# Mutations in an antibody Fv modelled against V-type ATP synthase subunit F

Target, V-type ATP synthase subunit F from Candidatus Heimdallarchaeota archaeon LC_3: MRITAVADEQTCTWLKMSGIGQVHPINDPSEAGDILKQLAKDIDLAIVLITPEVAKANSRIVQANLAKKDVFPIMLELPIGETSSGLQDLISSALGIEFEL

Starting Fv (heavy chain H: and light chain L:, each numbered sequentially): VH: QVQLQQSGAELAKPGASVNLSCKASGYTFTSNFTHWVKQRPGQGLEWIGYIGAFLGRTSYNQQFKDKATLTADKSSSTAYMQLSRLTYEDSSVYYCARQDDVDENGYFAIDVWGTGTTVTVSS VL: DVLMTQIPLSLPVSLGDQASISCRSSQNLQVFNGANYLEWYLQKPGQSPKLLIYKASDRASGVPDRFSGSGSGTDFTLKISRVEAEDLGVYYCFQSLQSPKTFGSGTKLEIK

Modelled complex:
């Protein structure tokens, strides 16, 4: 299982330093739709991390993904002001197991 | 209607490289992932990896990381696998296969397989 | 790697018989209490594999209802209620949850 992200460049840099192996930086959140649709089909992914801005701009895609209970990947919104210290807890809570980056 | 047409048989010498092709038709190639699978003569199936044509995302079986290179050409709807530094152990049938949403609820599985390409490595 | 163990390796049958093939994974393939990431494939002689069952128990489009999959977690079964000649070949289970994705060793369904 793998974790990826769709976020602005600064957030992607932070996530990569926190142990997220692959990230997808974008300049304009409204342009993330096709990326999110493709990541939803990647059977090697458990979680797609997204910023609040990406989630807001692509709410239909994100809500459609959340409605698919009990399959991977899960699109997971980072809280406003989230730091690396809370990231592991966020991921573990979403997966329902203790997860280590 | 959905088809994956694979390139013809390859005969190669040890140490050489071959490039196998997998042409997709009857579906939107760029919206799907293409998997590659090895089958030695009279033996089972080994998963090599996959490529998504839109983002170029790949995943490899670690055993094949230094053997196989997966690429895709959106304009021709064709996936490729290059096998490098061939040995006799690489003699096999190689399949490409489409991954698609098999239940329309976001469960993706390999559902359509190509015709297979036989690679024979001999001196 | 997730080891997929199939039993039996060879299953001789008469046409019309019931057949049962077992697949055991070395790791849990169920996401929470949701999907089991387990597929079944049939490879007829000289042909490419064909998808029969996904999510352990759901039949793929066009697959006859004499094929049924069951099981959860680590233990899975494929049953054929009345074997027909077109059902002969090698059956593979496949786990798609963990990388690398792995196949079972195969079960050859053949005439006695």
């Amino acid at each position: 299982m793998r974790i990826t992200a769709v976020a602005d460049e600064q957030t992607c840099t932070w996530l990569k330093m926190s142990g997220i192996g692959q990230v997808h930086p974008i300049n304009d959140p409204s342009e993330a739709g096709d990326i999110l649709k493709q990541l939803a089909k990647d059977i090697d992914l458990a979680i797609v991390l997204i910023t609040p801005e990406v989630a807001k701009a692509n709410s239909r895609i994100v809500q459609a993904n959340l409605a698919k209970k009990d399959v991977f990947p899960i699109m997971l919104e980072l809280p406003i002001g989230e730091t690396s210290s809370g990231l592991q807890d966020l991921i573990s809570s979403a997966l329902g197991i203790e997860f280590e980056l | 209607q959905v088809q994956l047409q694979q390139s013809g048989a390859e005969l190669a010498k040890p140490g050489a490289s071959v490039n196998l092709s997998c042409k997709a038709s009857g579906y939107t190639f760029t919206s799907n992932f293409t998997h590659w699978v090895k089958q030695r003569p009279g033996q089972g199936l080994e998963w090599i990896g996959y490529i998504g044509a839109f983002l170029g995302r790949t995943s490899y079986n670690q055993q094949f990381k230094d053997k196989a290179t997966l690429t895709a050409d959106k304009s021709s709807s064709t996936a490729y696998m290059q096998l490098s530094r061939l040995t006799y152990e690489d003699s096999s049938v190689y399949y490409c296969a489409r991954q698609d949403d098999v239940d329309e609820n976001g469960y993706f599985a390999i559902d359509v397989w190509g015709t297979g390409t036989t690679v024979t490595v001999s001196s | 790697d997730v080891l997929m163990t199939q039993i039996p390796l060879s299953l001789p049958v008469s046409l019309g018989d019931q057949a049962s093939i077992s697949c055991r994974s070395s790791q849990n393939l169920q996401v929470f209490n949701g999907a089991n990431y387990l597929e079944w494939y049939l490879q007829k002689p000289g042909q490419s594999p064909k998808l029969l069952i996904y999510k352990a128990s759901d039949r793929a489009s066009g697959v006859p209802d004499r094929f049924s999959g069951s099981g959860s977690g680590t233990d899975f079964t494929l049953k054929i209620s009345r074997v027909e000649a077109e059902d002969l070949g090698v059956y593979y289970c496949f786990q798609s949850l963990q990388s690398p994705k792995t196949f079972g060793s195969g079960t050859k369904l053949e005439i006695k």

All structures and all effects on binding described here were computed, and none was measured.

## CDR-H3 and CDR-L1 beside target Val71 and Phe72

Design 1, H:Gly106→Asn/L:Tyr37→Phe, lowered computed binding relative to the starting Fv, which remained the running best. H:Asn106 only grazed target Lys68 and Val71, as the glycine had. L:Tyr37 had hydrogen-bonded to the backbone of target Phe72, whereas phenylalanine, lacking the hydroxyl, simply packed against that residue. L:Asn33 gained packing on target Asp70, but the backbone hydrogen bonds from L:Ala35 to target Asp70 and from L:Lys101 to target Ile43 disappeared. These polar losses may explain the drop, although neither mutation was tested alone.

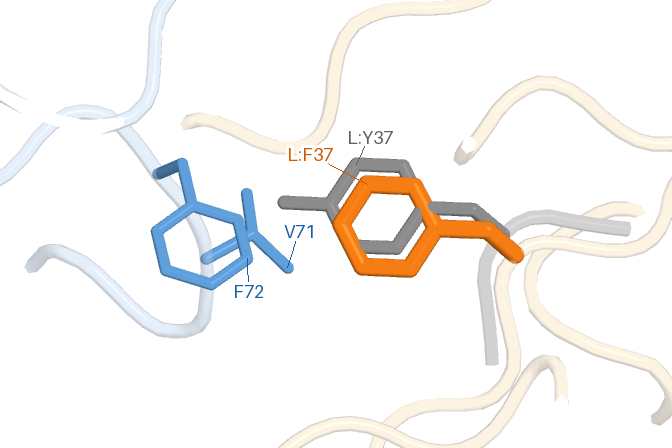
L:Tyr37→Phe beside target Val71 and Phe72, with the old side chain in gray, the new one in orange and target residues in blue. Here and below, any dashes link polar atoms that lie close in one sampled model; the description keeps to bonds found in a majority of the models.

With H:Gly106→Ile alone, in design 2, computed binding went up. Isoleucine packed on target Val71, which glycine had scarcely reached, and its branched hydrocarbon plausibly suited that nonpolar side chain. The neighboring H:Asn105 gained a backbone hydrogen bond to target Lys68. Farther away, H:Leu55 picked up target His24 and H:Arg57 hydrogen-bonded to target Thr4. This design became the running best.

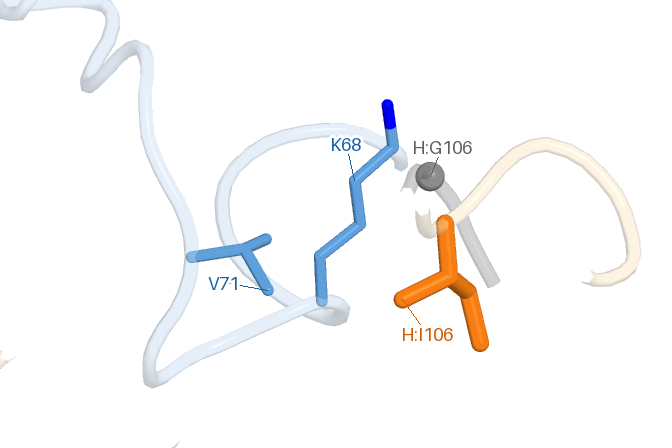
H:Gly106→Ile with target Lys68 and Val71.

## The central heavy-chain contacts and the light-chain edge

Design 3 introduced H:Leu55→Phe/H:Phe108→Tyr, and computed binding fell. H:Leu55 had lain against target His24, Ile35, Gln38 and Leu39. The phenylalanine kept Ile35 and Gln38 but traded the other two for target Asp34, while H:Arg57 lost its contacts with target Thr4 and His24. H:Tyr108 packed on target Lys41 just as its predecessor had. The changed contacts suggested that a rigid ring fitted position 55 less well than leucine, and the pair was discarded.

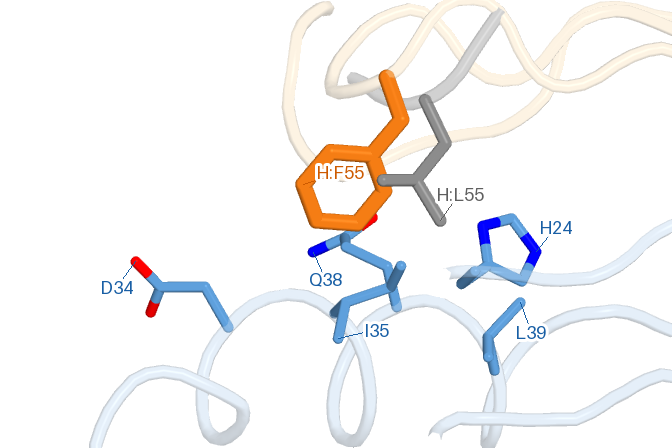
H:Leu55→Phe among target His24, Asp34, Ile35, Gln38 and Leu39.

At the same positions, H:Leu55→Asn/H:Phe108→Met (design 4) sent computed binding far below the running best. The short, polar asparagine gave up leucine's packing and merely brushed target Gln38, and methionine made only faint contact with target Lys41 and Ile43. H:Ser31 and H:Phe33 also let go of Lys41. New contacts from H:Phe33 and H:Tyr50 to Ile43, and from H:Tyr50 to target Asp44, apparently could not make up for weaker packing at both mutated sites.

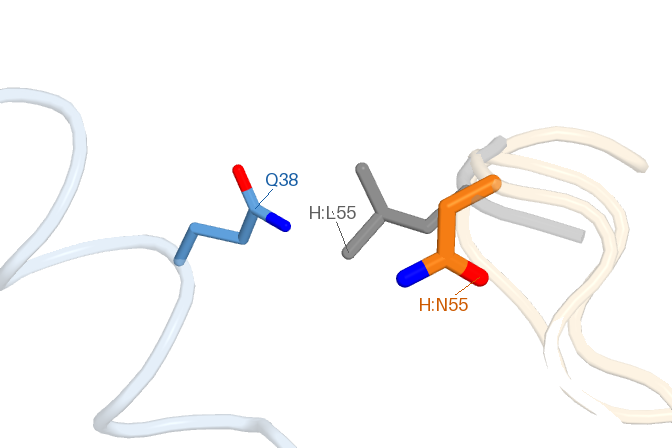
H:Leu55→Asn near target Gln38, with the old binder superimposed on the new pose.

Design 5, L:Ala35→Pro/L:Leu97→Gly, raised computed binding, even though both positions lost contacts. Proline has no backbone NH, and the backbone hydrogen bond between L:Ala35 and target Asp70 dwindled to a light touch. Glycine abandoned the packing of L:Leu97 on target Met1 and Phe72. The Fv also shifted on the target. H:Thr30 and H:Asn32 formed backbone hydrogen bonds to target Gln38, and H:Asn32 bonded to target Lys41, while the bonds from H:Ser31 to Lys41 and from H:Tyr50 to target Asp42 were lost. The gain probably came from this new seating, though it could not be assigned to either mutation. Both were carried forward in the new running best.

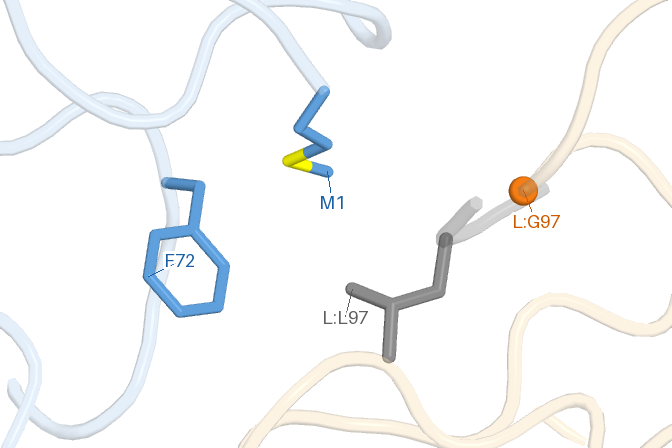
L:Leu97→Gly with target Met1 and Phe72.

## CDR-H1 and CDR-H2 along the target helix

Computed binding was essentially unchanged by H:Phe54→Tyr/L:Ser99→Val in design 6. Tyrosine preserved the ring's packing on target Asp34, Ile35 and Gln38, along with the backbone hydrogen bond to Gln38, and its hydroxyl found no partner on the target. L:Val99, like the serine, stayed at the fringe of target Asp44. Design 5 remained the running best.

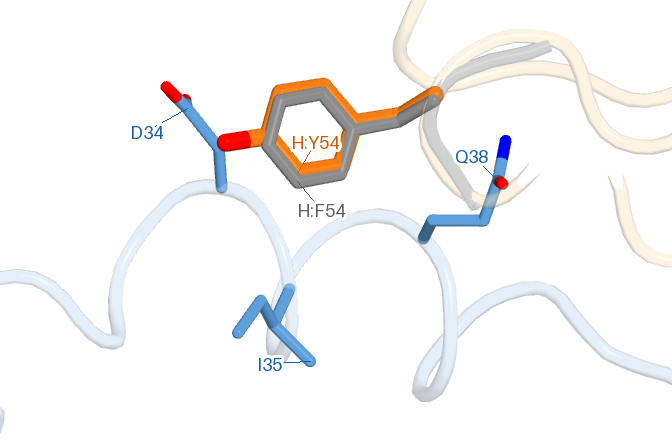
H:Phe54→Tyr against target Asp34, Ile35 and Gln38.

Design 7, H:Asn32→Asp/H:Asn105→Gly, likewise held computed binding about level. Aspartate turned the hydrogen bond with target Lys41 into a salt bridge and kept the backbone bond to target Gln38, and H:Ser31 gained a hydrogen bond to Lys41. H:Gly105 retained the bond to target Lys68, which needed only the binder's backbone. A salt bridge exposed to water may offer little over a neutral hydrogen bond. Neither mutation was kept.

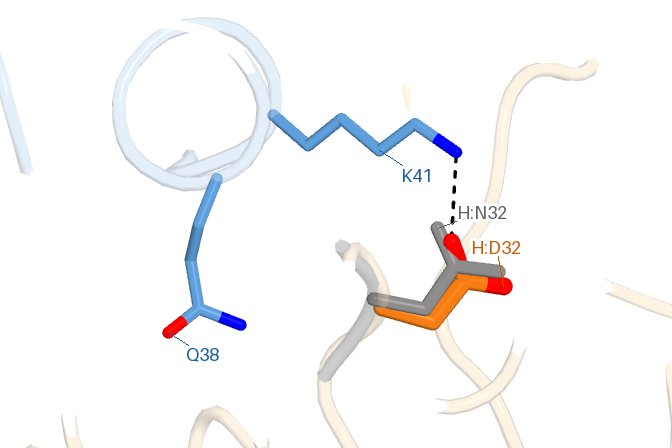
H:Asn32→Asp with target Gln38 and Lys41.

In design 8, H:Gly56→His/H:Arg57→Asp brought computed binding down. H:Arg57 had formed a salt bridge with target Asp42 and packed on target Arg2, despite sharing its charge. Aspartate replaced these contacts with a negative charge close to Asp42, a likely source of repulsion. H:His56 made no lasting contact where glycine had skimmed target Gln38. The hydrogen bonds that H:Thr30 and H:Asn32 had gained in design 5 vanished, and the older ones from H:Ser31 and H:Tyr50 returned.

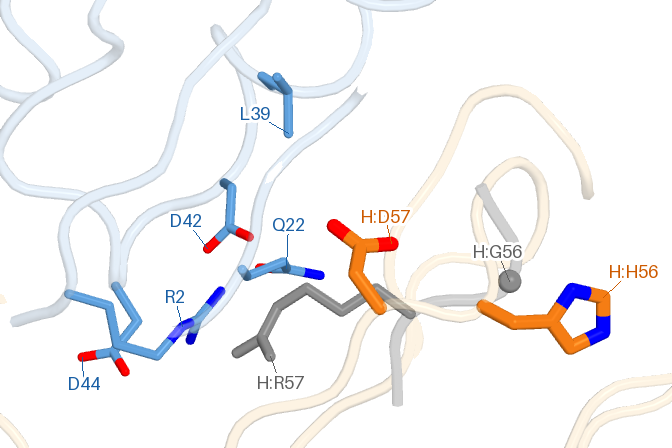
H:Gly56→His/H:Arg57→Asp near target Arg2, Gln22, Leu39, Asp42 and Asp44.

A large drop in computed binding followed H:Leu55→Phe/L:Tyr37→Asn in design 9. This time phenylalanine covered target His24, Ile35, Gln38 and Leu39, but it lacked the backbone hydrogen bond that H:Leu55 had made to Gln38. L:Asn37 no longer reached target Met1, on which the tyrosine had been packing. H:Thr30 and H:Asn32 again lost their hydrogen bonds, with H:Ser31 bonding to target Gln38 and Lys41 instead. Either mutation could have been responsible, since changes at each position had also accompanied earlier declines.

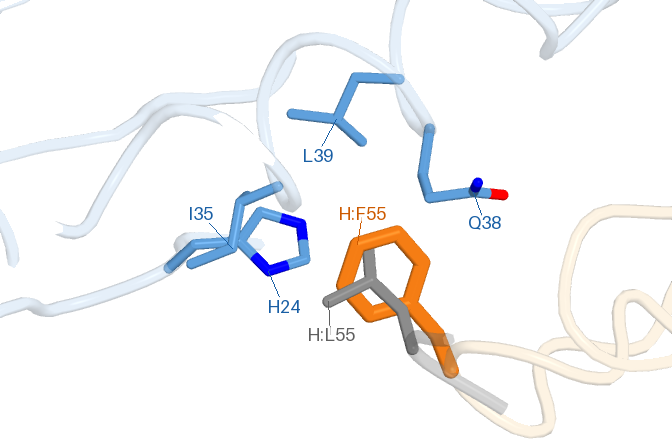
H:Leu55→Phe with target His24, Ile35, Gln38 and Leu39.

Design 10 combined H:Asn32→Lys/L:Ser96→Tyr, and computed binding went down sharply. Lysine forfeited the asparagine's bonds to target Gln38 and Lys41 and set a positive charge beside Lys41. H:Phe54 and H:Leu55 also lost their backbone bonds to Gln38. L:Tyr96 did pack on target Ile43, which serine had hardly touched. Charge repulsion would fit the tolerance of both asparagine and aspartate at H:32, although the bulky tyrosine may also have disturbed the fit. The running best was still design 5.

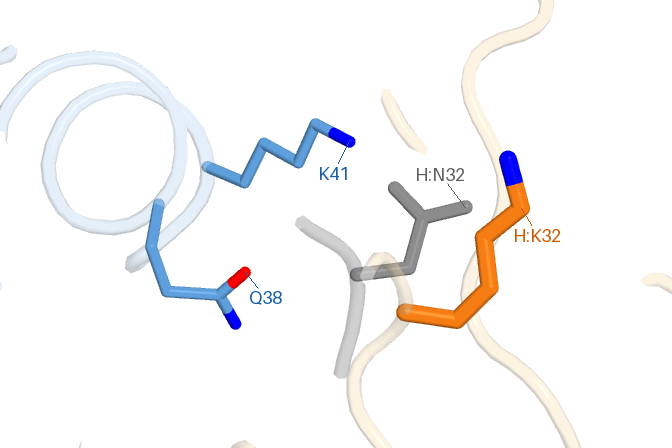
H:Asn32→Lys beside target Gln38 and Lys41.

## The nonpolar patch around target Met1 and the loop beyond Lys41

L:Val31→Ile, the sole mutation in design 11, made no appreciable difference to computed binding. Both residues packed on target Met1, and the extra methylene added no new contact. The position appeared to accept either branched aliphatic side chain, and valine was retained.

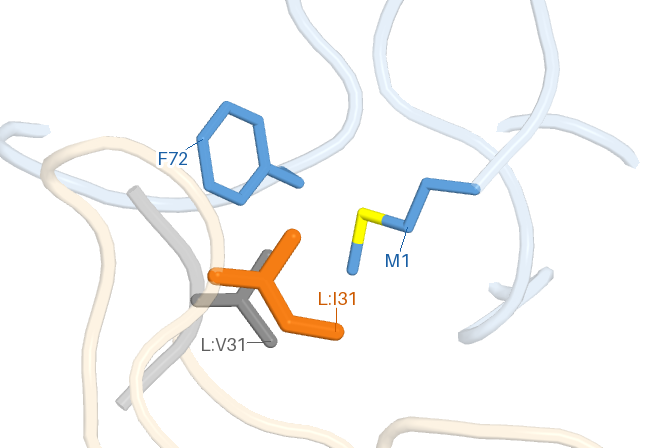
L:Val31→Ile with target Met1 and Phe72.

For design 12, H:Ala53→Gly/L:Val31→Glu, computed binding fell steeply. The complex could not be placed reliably, so there were no new contacts to interpret. In the running best, H:Ala53 had only skirted target Gln38, while L:Val31 rested on target Met1. A carboxylate would be expected to suit that nonpolar contact poorly, and glycine might have loosened CDR-H2, but both explanations remained conjecture.

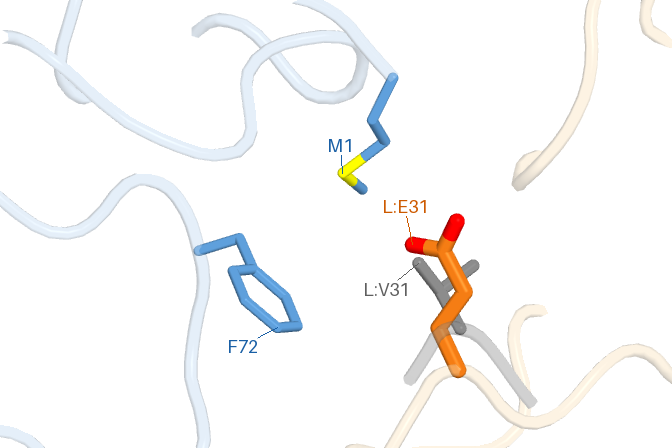
L:Val31→Glu near target Met1 and Phe72, with the variant superimposed on the earlier design's pose.

Design 13 carried only L:Lys101→Ser, which cut computed binding severely. The lysine had formed a salt bridge with target Asp44, and serine offers neither its charge nor its reach. Again no dependable pose emerged. Because the mutation stood alone, the loss could be traced to this position, most plausibly to the missing salt bridge.

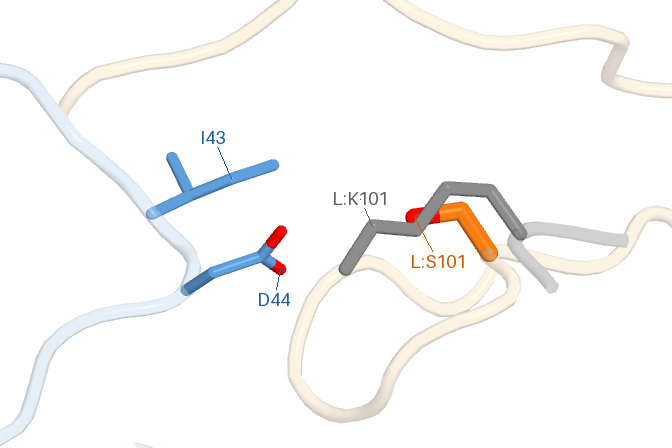
L:Lys101→Ser near target Ile43 and Asp44.

Computed binding rose with H:Ser31→Asp/H:Phe108→Leu in design 14. Serine had made only glancing contact with target Lys37, Gln38 and Lys41, whereas aspartate packed on Lys37, perhaps helped by their opposite charges. H:Leu108 kept the phenylalanine's contact with Lys41 and added target Ile43, and L:Val31 gained packing on target Phe72. Compact, branched leucine may have fitted here more closely than an aromatic ring or the flexible methionine of design 4. Their separate contributions were unresolved, and both mutations entered the running best.

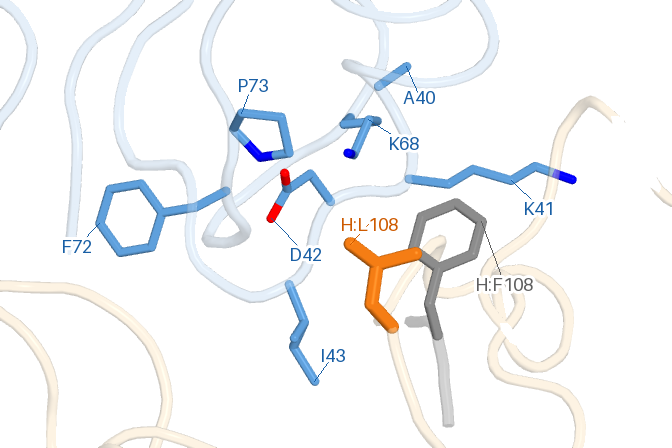
H:Phe108→Leu with target Ala40, Lys41, Asp42, Ile43, Lys68, Phe72 and Pro73.

Design 15, H:Ile106→Val/L:Phe32→Val, reduced computed binding and was set aside. L:Phe32 had spanned target Met1, Phe72, Leu95, Ile97 and Phe99, but valine reached only Ile97. L:Val31 and L:Tyr37 also came away from Met1. H:Ile106 had by then been only marginally in contact with target Lys68 and Val71, and its replacement packed on Lys68. Losing the ring from the hydrophobic patch was therefore the likelier cause.

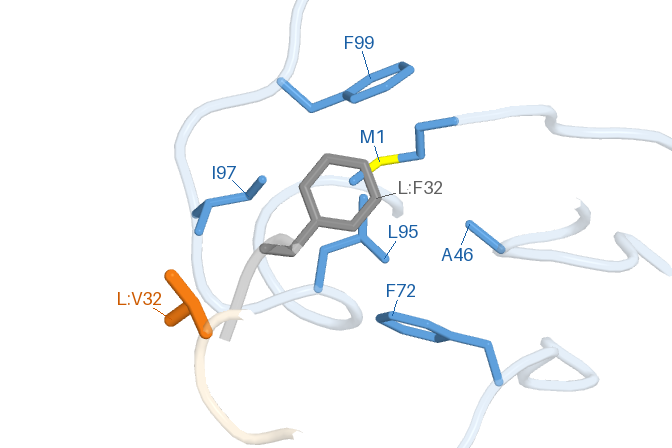
L:Phe32→Val with target Met1, Ala46, Phe72, Leu95, Ile97 and Phe99.

## The resulting interface

Design 14 was the best overall, with a confidently modelled interface and computed binding far above that of the starting Fv. It carried H:Ser31→Asp/H:Gly106→Ile/H:Phe108→Leu/L:Ala35→Pro/L:Leu97→Gly.

Final sequence: VH: QVQLQQSGAELAKPGASVNLSCKASGYTFTDNFTHWVKQRPGQGLEWIGYIGAFLGRTSYNQQFKDKATLTADKSSSTAYMQLSRLTYEDSSVYYCARQDDVDENIYLAIDVWGTGTTVTVSS VL: DVLMTQIPLSLPVSLGDQASISCRSSQNLQVFNGPNYLEWYLQKPGQSPKLLIYKASDRASGVPDRFSGSGSGTDFTLKISRVEAEDLGVYYCFQSGQSPKTFGSGTKLEIK

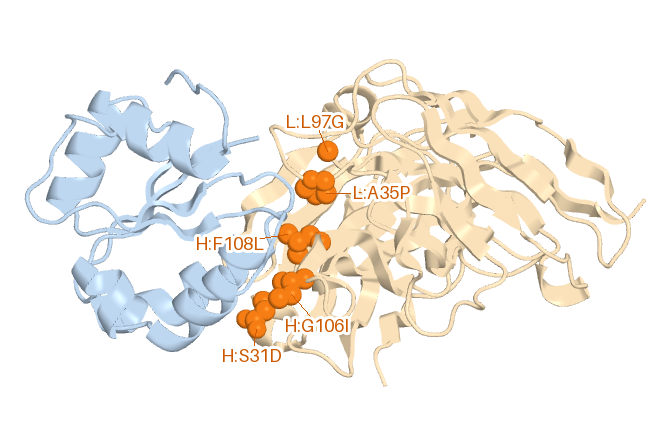
The final complex, with the target in pale blue, the binder in pale orange and side chains differing from the start as orange spheres.

Along the target helix, the predictions favored an aromatic ring at H:54 and leucine at H:55 over Ile35 and its neighbors, with backbone hydrogen bonds to Gln38 from H:30, H:32, H:54 and H:55. Target Lys41 was held by H:Phe33, H:Gln99, H:Asp100 and H:Leu108, and accepted asparagine or aspartate at H:32, while H:Asp31 lay against target Lys37. Target Asp42 and Asp44 were best served by long, positive side chains, H:Arg57 and L:Lys101 respectively, with H:Tyr50 also bonding to Asp44.

At the nonpolar patch around target Met1 and Phe72, the predictions favored a large ring at L:32, valine or isoleucine at L:31, and tyrosine at L:37. Isoleucine at H:106 outperformed glycine when introduced, and the pairing of L:Pro35 with L:Gly97 showed that surrendering local contacts could accompany a better computed fit.

The predictions argued most directly against losing L:Lys101. On evidence from paired mutations, they also disfavored like charges facing target Lys41 or Asp42, phenylalanine or asparagine at H:55, and smaller or charged replacements for the side chains covering the nonpolar patch.